Interviewer: The target is corrinoid adenosyltransferase from Chloroflexota.

Target sequence: MSDNPKIYTKQGDAGKTSLFMGGVVSKSHLRIETCGSLDNAVSAIGLARSLSKNSAITTLLLDLQHDLFTISAEISSVQDLTLNETKILIIQESHVRKLEKKLDEFREEIDISKEFVLPGGSSGSASIDLARALVRSSERKIVEFNESGELKNQKIIQYINRLSDLLFVMARLEDKLNDFKEVTTSDNKRKKIIED

Starting minibinder: MSEEERERFERRIEEYKRELMEVLDEIAENGDPEEVLEKLYEIRDEIRELKREVPEEFKDAIELLLYFLRFVFEYFDRKNQ

Predicted complex (target, then binder):
Amino acid sequence: MSDNPKIYTKQGDAGKTSLFMGGVVSKSHLRIETCGSLDNAVSAIGLARSLSKNSAITTLLLDLQHDLFTISAEISSVQDLTLNETKILIIQESHVRKLEKKLDEFREEIDISKEFVLPGGSSGSASIDLARALVRSSERKIVEFNESGELKNQKIIQYINRLSDLLFVMARLEDKLNDFKEVTTSDNKRKKIIED
Amino acid sequence: MSEEERERFERRIEEYKRELMEVLDEIAENGDPEEVLEKLYEIRDEIRELKREVPEEFKDAIELLLYFLRFVFEYFDRKNQ
Repeated sequence: MSDNPKIYTKQGDAGKTSLFMGGVVSKSHLRIETCGSLDNAVSAIGLARSLSKNSAITTLLLDLQHDLFTISAEISSVQDLTLNETKILIIQESHVRKLEKKLDEFREEIDISKEFVLPGGSSGSASIDLARALVRSSERKIVEFNESGELKNQKIIQYINRLSDLLFVMARLEDKLNDFKEVTTSDNKRKKIIED
Repeated sequence: MSEEERERFERRIEEYKRELMEVLDEIAENGDPEEVLEKLYEIRDEIRELKREVPEEFKDAIELLLYFLRFVFEYFDRKNQ
């Protein structure tokens, strides 16, 4: 792979618009890496959907997979103003507000400790926590993609950020609905210090 | 590869993007499912042929086309359940 310097390509194809990244080839690589990270997050949410014992949670997890597919489609395309008018490929303010509304609703149903919760409750909650970790990884890739100047829709960043918070709360709710007791990292840390 | 040859691959890739966008519009406007599906299979086969022809530097761009094609198929399936 000797053809990937960050240096100017003299002219070339679409290189004029992507001088730092080496043209169409560099921009495609960053897009494919970002879409790959989203695919990982979608797969982890799918695993969580298969393991959750609560229909409200599995129904929402499916909607979240569809939203992430929409984000992947938007990132995989260069630009399509025709489809922007139909809005089927665009994460909009309403998608972000839906997450915020669900987050508020679910927070009222659980007692969120001010201490960190250790993932590893039920298989349902553990898999939701794994999905959250992969969503956070996707967020970093989306930020990198945005810094390249290619991300047109800033609602995607808001969405992925809110999704991380929602998945945290959903994992707690999954265990609460199943009477599964959680362990906090602060509890483990404090016990270790005292016993040593 | 000549600069002219590179430009031709880029134009072919952009043409497939446009075709897929047109198919999405057709799906959104309740186009005939049988005709839409036939177009999708034709586009898929053509992109697979293009994948075998392109030099290494275009492989990621073809992967992006395939990601987008997957989305269009999934949107079609949801719309026409």

Designer: All structures and binding changes here are computed predictions, with nothing measured.

Interviewer: The first variant combines Arg11Glu, Lys17Arg and Phe71His in the binder. What do the old residues touch?

Designer: In helix 1, Arg11 has no steady contact and Lys17 rests on target Val78. Phe71, in helix 3, lies against target Phe69, Thr70, Ala73 and Leu89. Predicted affinity is higher, so this becomes the working design. Glu11 stays free, Arg17 keeps Val78, and His71 hydrogen-bonds to target Ser72 as the binder shifts. A smaller, polar ring may suit that spot, though the three replacements share the credit.

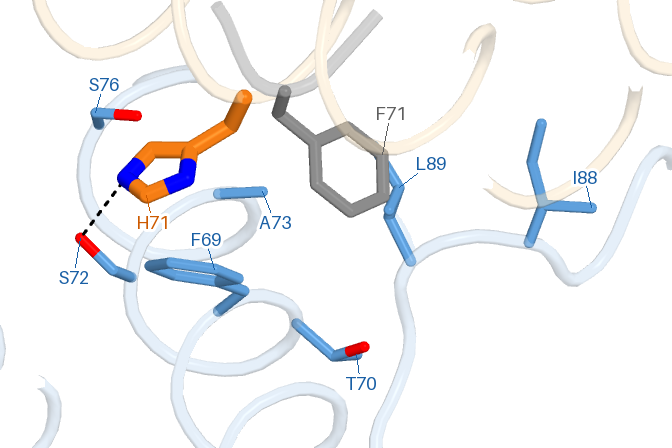
Phe71His near target Phe69, Ser72 and Ala73, with the old side chain gray, the new one orange and target residues blue. Each close-up shows one of several predicted models, with close polar atoms joined by dashes; a bond that most other predictions lack is treated as absent in the text.

Interviewer: What about Glu11Arg with Arg70Gln?

Designer: Glu11 makes no lasting contact, while binder Arg70 forms a salt bridge with target Asp39. Predicted affinity is about the same, and the working design stays. Neither new residue holds on to the target, so the salt bridge appears dispensable here.

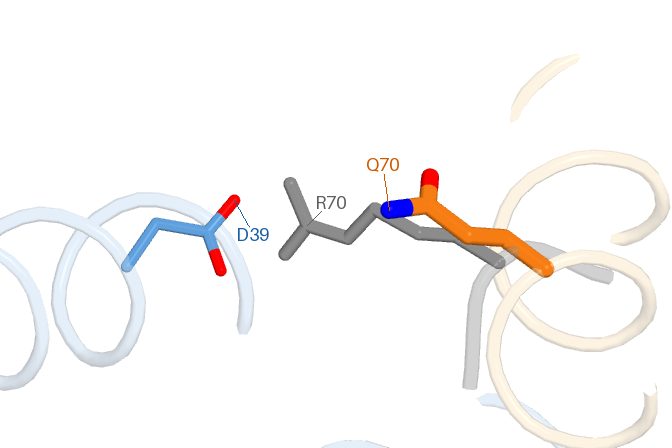
Arg70Gln beside target Asp39.

Interviewer: And Leu24Tyr with Leu64Ala?

Designer: Leu24 sits on target Ile88 and Leu89, and Leu64 nestles among target Ser28, Arg31, Ile32 and Ser76. The pair is predicted to weaken binding greatly and is dropped. The binder adopts a different pose, with both new residues only grazing the target. Alanine probably leaves a hollow, and tyrosine may crowd its site.

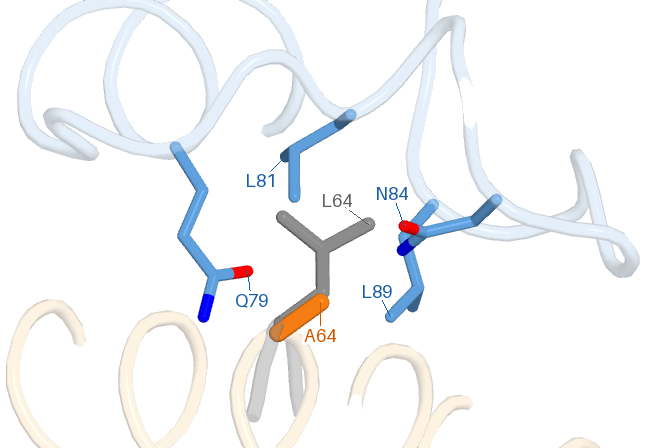
Leu64Ala near target Leu81 and Leu89, with the old binder overlaid on the new pose.

Interviewer: How do Ala28Phe, Glu63Trp and Leu64Lys fare?

Designer: Ala28 touches target Thr86 and Ile88, Glu63 leans on target Ile32, and Leu64 fills the site next to it. This variant is predicted to bind far worse, and no reliable placement emerges. Lysine could be putting positive charge beside target Arg31, or the two large rings may not fit.

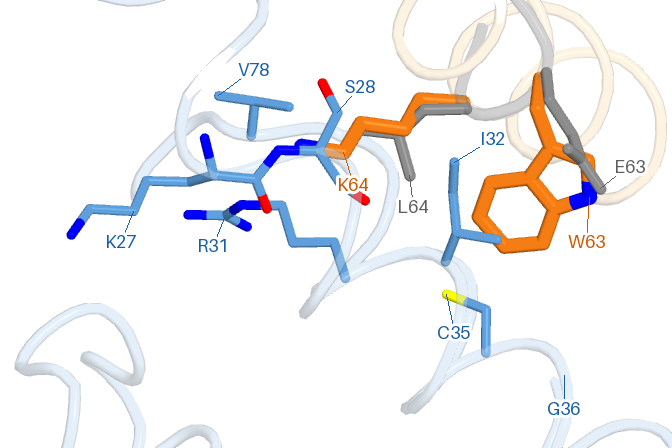
Leu64Lys and Glu63Trp near target Ser28, Arg31 and Ile32, with the variant overlaid on the earlier pose.

Interviewer: What happens with Arg6Val and Glu10Lys?

Designer: Both old residues lie early in helix 1, without stable target contacts. Predicted binding is essentially unchanged, so neither replacement is kept. The pose shifts, bringing Val6 onto target Met21 and Lys10 onto target Val24. These peripheral contacts seem to add little.

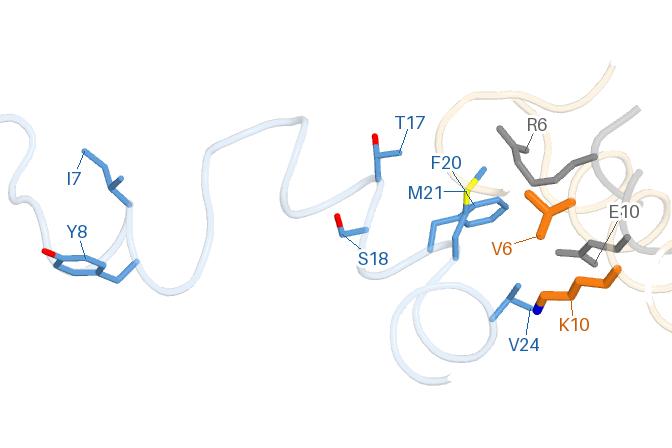
Glu10Lys and Arg6Val near target Met21 and Val24.

Interviewer: Take Glu10Tyr, Asp60Gln and Tyr67Asp.

Designer: Glu10 is free, but in helix 3, Asp60 meets target Ser28 and Ile32, and Tyr67 covers target Ile32 and Cys35. Predicted affinity is lower, and the variant is set aside. In a different pose, Tyr10 reaches target Glu85, Gln60 hydrogen-bonds to the backbone of target Asp80, and Asp67 hardly engages. Losing the aromatic cover over a nonpolar patch is a plausible cause.

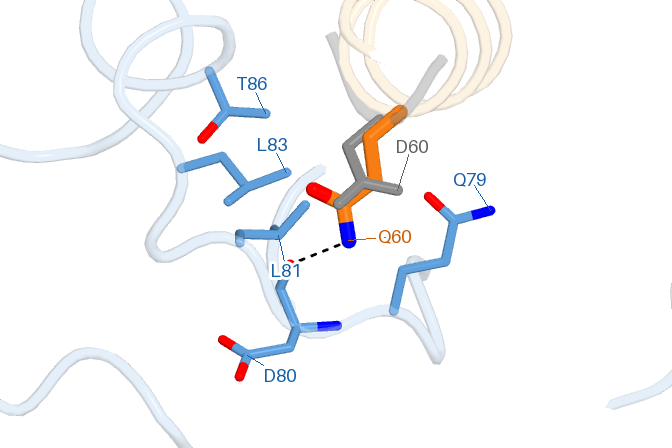
Asp60Gln near target Asp80 and Leu81, with the old binder overlaid on the new pose.

Interviewer: What of Phe68Leu with His71Phe?

Designer: Phe68 lies against target Ser76 and Ser77, and His71 contacts target Phe69, Ser72 and Ala73. There is no real change in predicted affinity, so the working design stands. Leu68 meets target Leu89, while Phe71 gives up the Ser72 hydrogen bond but extends to target Ile88 and Leu89. Broader nonpolar contact may offset what is lost.

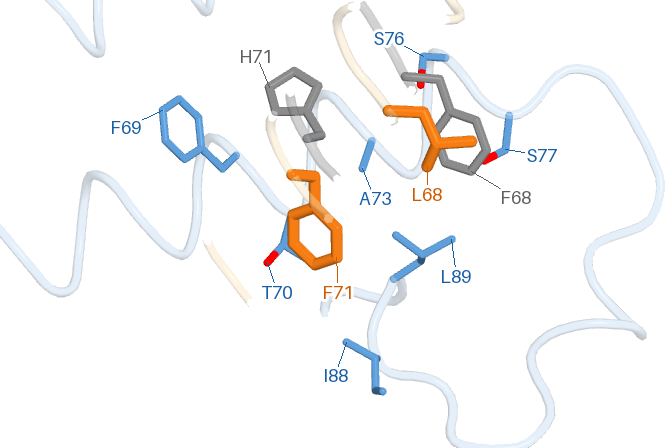
His71Phe and Phe68Leu near target Phe69, Ala73, Ser76 and Leu89.

Interviewer: And Phe68Leu alongside Glu3Gln and Asp60Asn?

Designer: Phe68 again starts on the two serines, Asp60 on target Ser28 and Ile32, and Glu3 has no regular partner. The combination is predicted to weaken binding and is not adopted. Gln3 stays free and Asn60 keeps its neighbours, but Leu68 retains only Ser77. The binder shifts, and its Met21, Ala28 and Tyr75 lose contacts. The smaller side chain at 68 may seat the helix less well, although the lost charges could also matter.

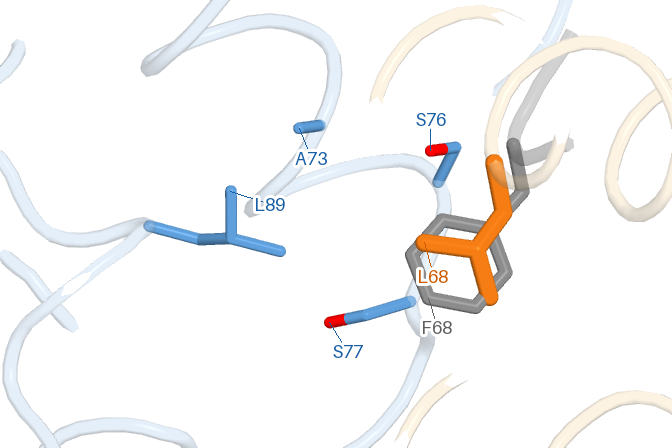
Phe68Leu near target Ala73, Ser76, Ser77 and Leu89.

Interviewer: Suppose the replacements are Leu64Ser and His71Ser.

Designer: Leu64 occupies the site by target Arg31 and Ile32, and His71 hydrogen-bonds to target Ser72. Predicted affinity is much lower, with no trustworthy pose. Serine offers little of leucine's nonpolar surface, which may explain it, but the two replacements cannot be separated.

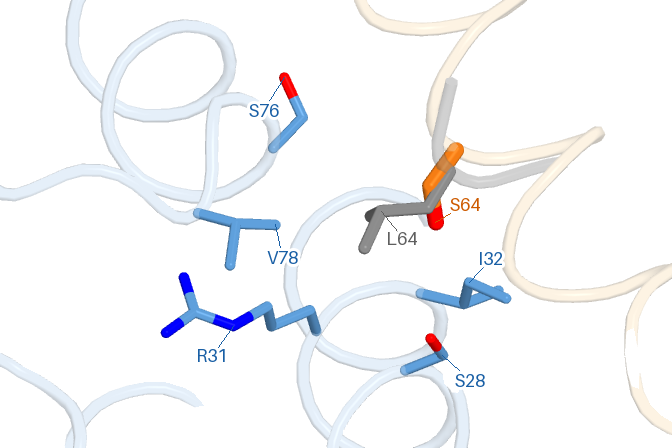
Leu64Ser near target Arg31, Ile32 and Ser76, with the variant overlaid on the earlier pose.

Interviewer: How about Arg70Lys and Arg78Asn?

Designer: Arg70 pairs with target Asp39, and Arg78, late in helix 3, rests on target His66. The variant is predicted to bind about as well, and the working design is retained. Lys70 preserves the salt bridge, while the shorter Asn78 only brushes His66. Neither position seems to require arginine.

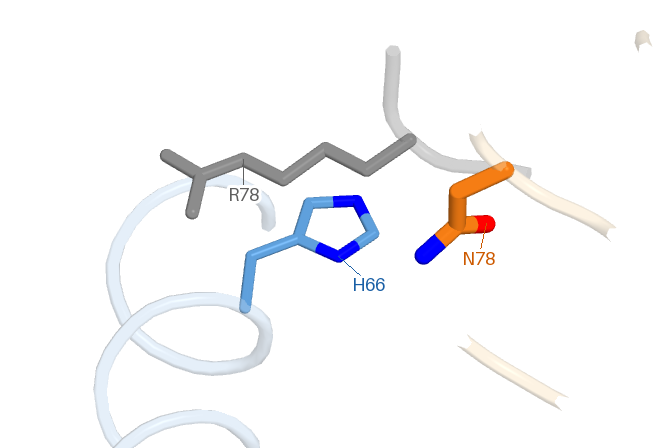
Arg78Asn beside target His66.

Interviewer: What comes of Arg17Ala, Arg70Glu and Tyr75Asp?

Designer: Arg17 lies on target Val78, Arg70 bridges to target Asp39, and Tyr75 covers target Ile88 and Leu89. Together they are predicted to weaken binding severely, leaving the pose uncertain. Each is a suspect: alanine shortens the reach to Val78, glutamate would face another acid, and aspartate would put charge against nonpolar residues.

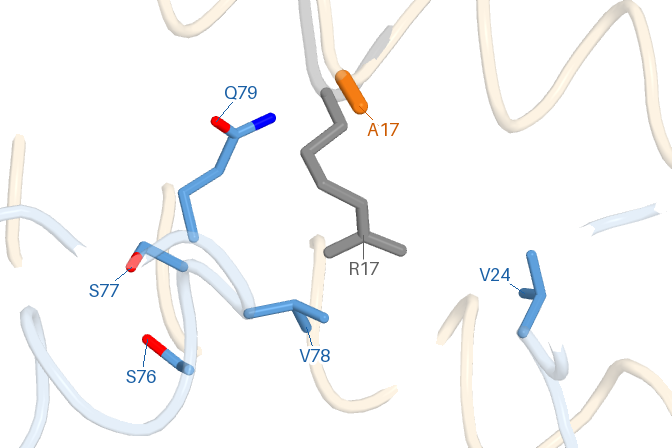
Arg17Ala near target Val78 and Gln79, with the variant overlaid on the earlier pose.

Interviewer: And Glu10Tyr with Glu63Arg?

Designer: Glu10 has no steady partner, and Glu63 leans on target Ile32. Predicted affinity holds roughly level, so neither is carried forward. Tyr10 finds no firm contact, and Arg63 still lies on Ile32. Since opposite charges both serve at 63, the side chain's carbon stem probably matters more than its tip.

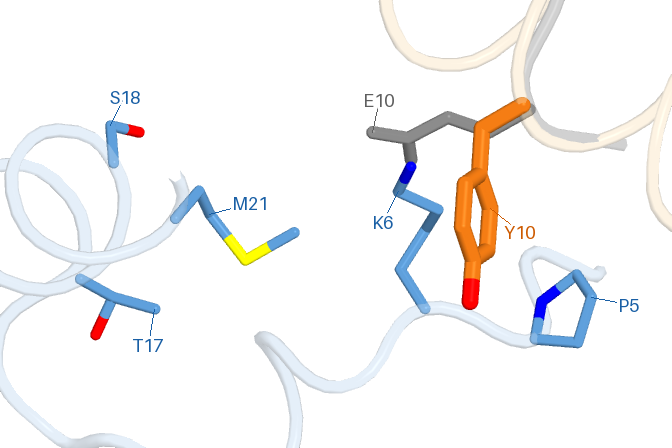
Glu10Tyr near target Thr17, Ser18 and Met21.

Interviewer: What do Arg17Ile and His71Lys do?

Designer: They replace the arginine on target Val78 and the histidine by target Phe69, Ser72 and Ala73. Far worse binding is predicted, and the binder has no dependable placement. Branched isoleucine may lack the reach of arginine or lysine at 17, and a charge at 71 may be costly to bury.

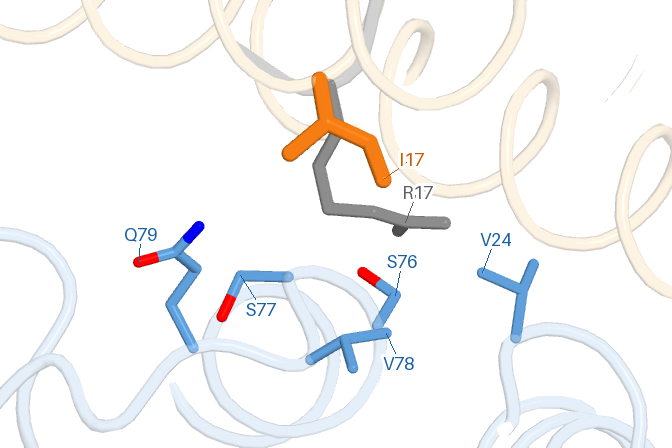
Arg17Ile near target Val78 and Gln79, with the variant overlaid on the earlier pose.

Interviewer: What about Leu24Ala alone?

Designer: Leu24 presses from helix 1 against target Ile88 and Leu89. Predicted affinity is much higher, and this becomes the working design. Ala24 only skims those residues, but binder Met21 now meets Ile88, and binder Arg17 gains a backbone hydrogen bond with target Gln79. Less bulk probably lets helix 1 settle better against the target's loops. That also fits the poor result with tyrosine here, although Leu64Ala accompanied it.

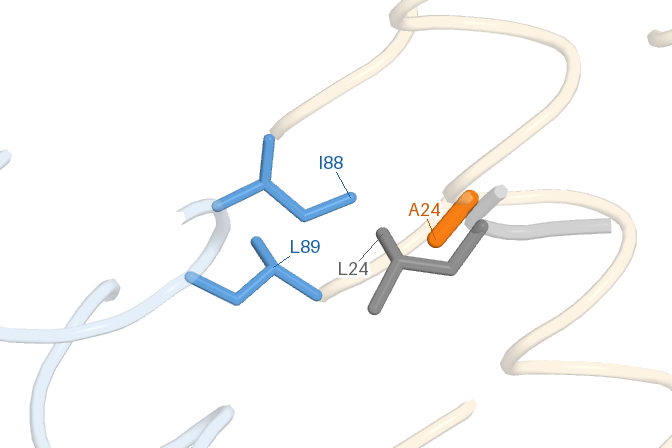
Leu24Ala beside target Ile88 and Leu89.

Interviewer: Next, Ala28Asn with His71Gly?

Designer: Ala28 touches target Ile88, and His71 supplies the hydrogen bond to target Ser72. The pair is predicted to strengthen binding, and both join the working design. Asn28 stays on Ile88, while Gly71 makes scant contact. Binder Arg70 now hydrogen-bonds to Ser72 and lies against target Phe69, so removing the ring may make room for it. Asn28 could contribute too, and the earlier serine at 71 is no fair comparison because that variant also lacks Leu64.

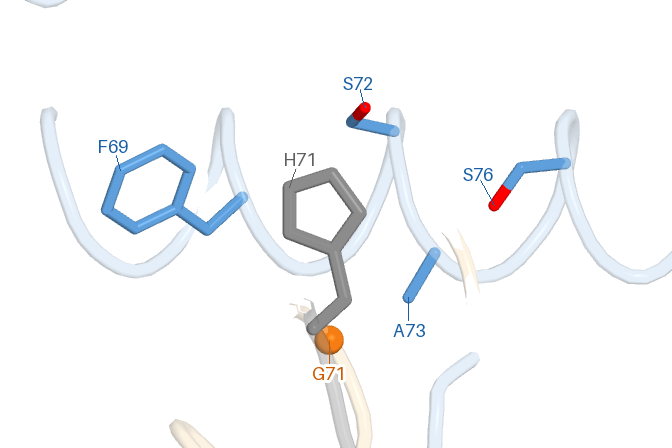
His71Gly near target Phe69, Ser72, Ala73 and Ser76.

Interviewer: How does the binder respond to Glu3Tyr, Ala61Leu and Leu64Gln?

Designer: Glu3 grazes target Phe20, Ala61 grazes target Ser28, and Leu64 still sits among target Ser28, Arg31, Ile32 and Ser76. The variant is predicted to bind much worse and is discarded. Tyr3 is free, and Leu61 reaches target Val24 and Ser28. Gln64 hydrogen-bonds to Ser28 and the Ser76 backbone but loses Ile32. Polar bonds apparently do not make up for leucine's nonpolar fit, though crowding at 61 is also possible.

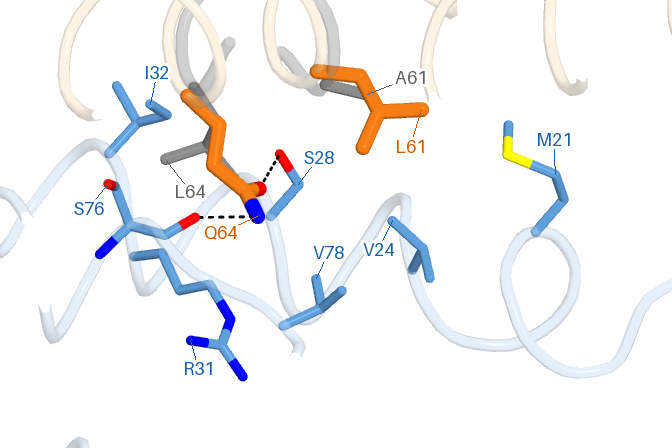
Leu64Gln and Ala61Leu near target Val24, Ser28, Ile32 and Ser76.

Interviewer: And Asn28Asp, Phe68Leu and Gly71Phe?

Designer: Asn28 rests on target Ile88, and Gly71 is barely in contact. Phe68 lies on target Ser76, Ser77 and Leu89, with a backbone hydrogen bond to Ser76. Predicted affinity is far lower, so the working design stays. Asp28 remains on Ile88, Leu68 keeps only Leu89, and Phe71 spreads widely. Binder Arg70 loses its hydrogen bond to target Ser72, as does binder Tyr67 to target Asp39. Leu68 with Phe71 is neutral against the earlier histidine design, so the cost here may come from undoing the arrangement around glycine, or from charge beside Ile88.

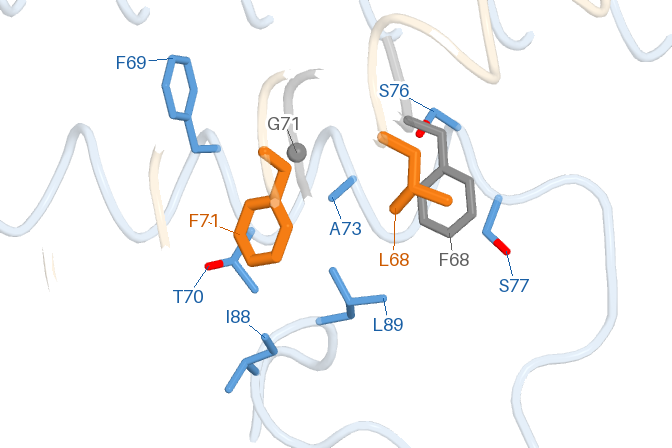
Phe68Leu and Gly71Phe near target Phe69, Ala73, Ser76 and Leu89.

Interviewer: What about Glu35Lys with Glu74Asp?

Designer: Glu35, in helix 2, has no steady target contact. Glu74, in helix 3, hydrogen-bonds to target His66 and touches target Phe69. This variant is predicted to bind better and becomes the working design. Lys35 stays free, Asp74 keeps both partners, and binder Asp60 and Leu64 lose touch with target Ser28. The contacts do not explain the gain.

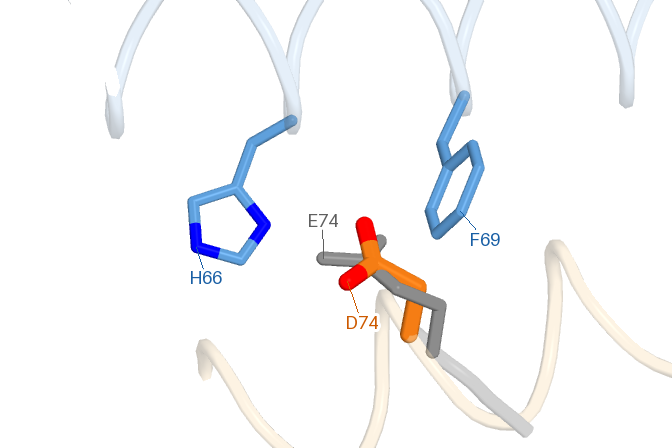
Glu74Asp beside target His66 and Phe69.

Interviewer: Which design is best overall?

Designer: That one, which carries Arg11Glu, Lys17Arg, Leu24Ala, Ala28Asn, Glu35Lys, Phe71Gly and Glu74Asp. Its predicted affinity is far higher than the starting design's, and its interface is modelled with confidence.

Final sequence: MSEEERERFEERIEEYRRELMEVADEINENGDPEKVLEKLYEIRDEIRELKREVPEEFKDAIELLLYFLRGVFDYFDRKNQ

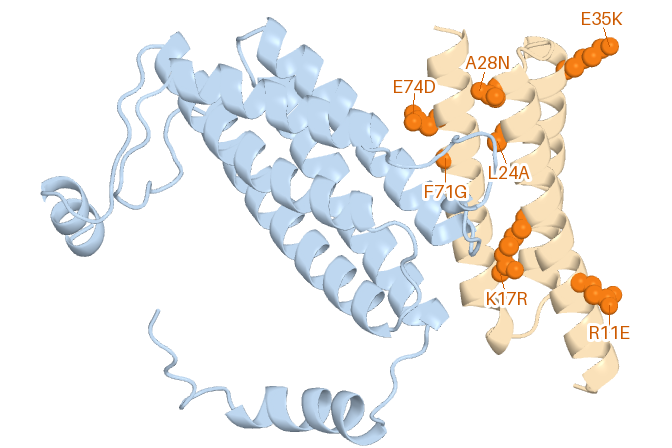
The final complex, with the target pale blue, the binder pale orange and side chains that differ from the start as orange spheres.

Interviewer: So what does this target want from a binder?

Designer: The predictions favor an interface carried by helix 3. They keep leucine at 64 against target Arg31, Ile32 and Ser76, with aromatic residues at 67 by target Cys35 and Asp39, at 68 by target Ser76 and Ser77, and at 75 over target Ile88 and Leu89. Glycine at 71 goes with Arg70 reaching target Asp39, Phe69 and Ser72, while Asp74 hydrogen-bonds to target His66. Helix 1 lends support through a long side chain at 17 on target Val78, and Met21 and Asn28 on target Ile88. Alanine at 24 is the clearest lesson, being the only replacement tested alone. Positions 10, 11, 63 and 78 look tolerant.

The predictions disfavor bulk at 24 and small or polar residues at 64. They also caution against short side chains at 17, acids at 28, 67, 70 or 75, and lysine at 71, though the evidence on 64 and all of these comes from combined replacements.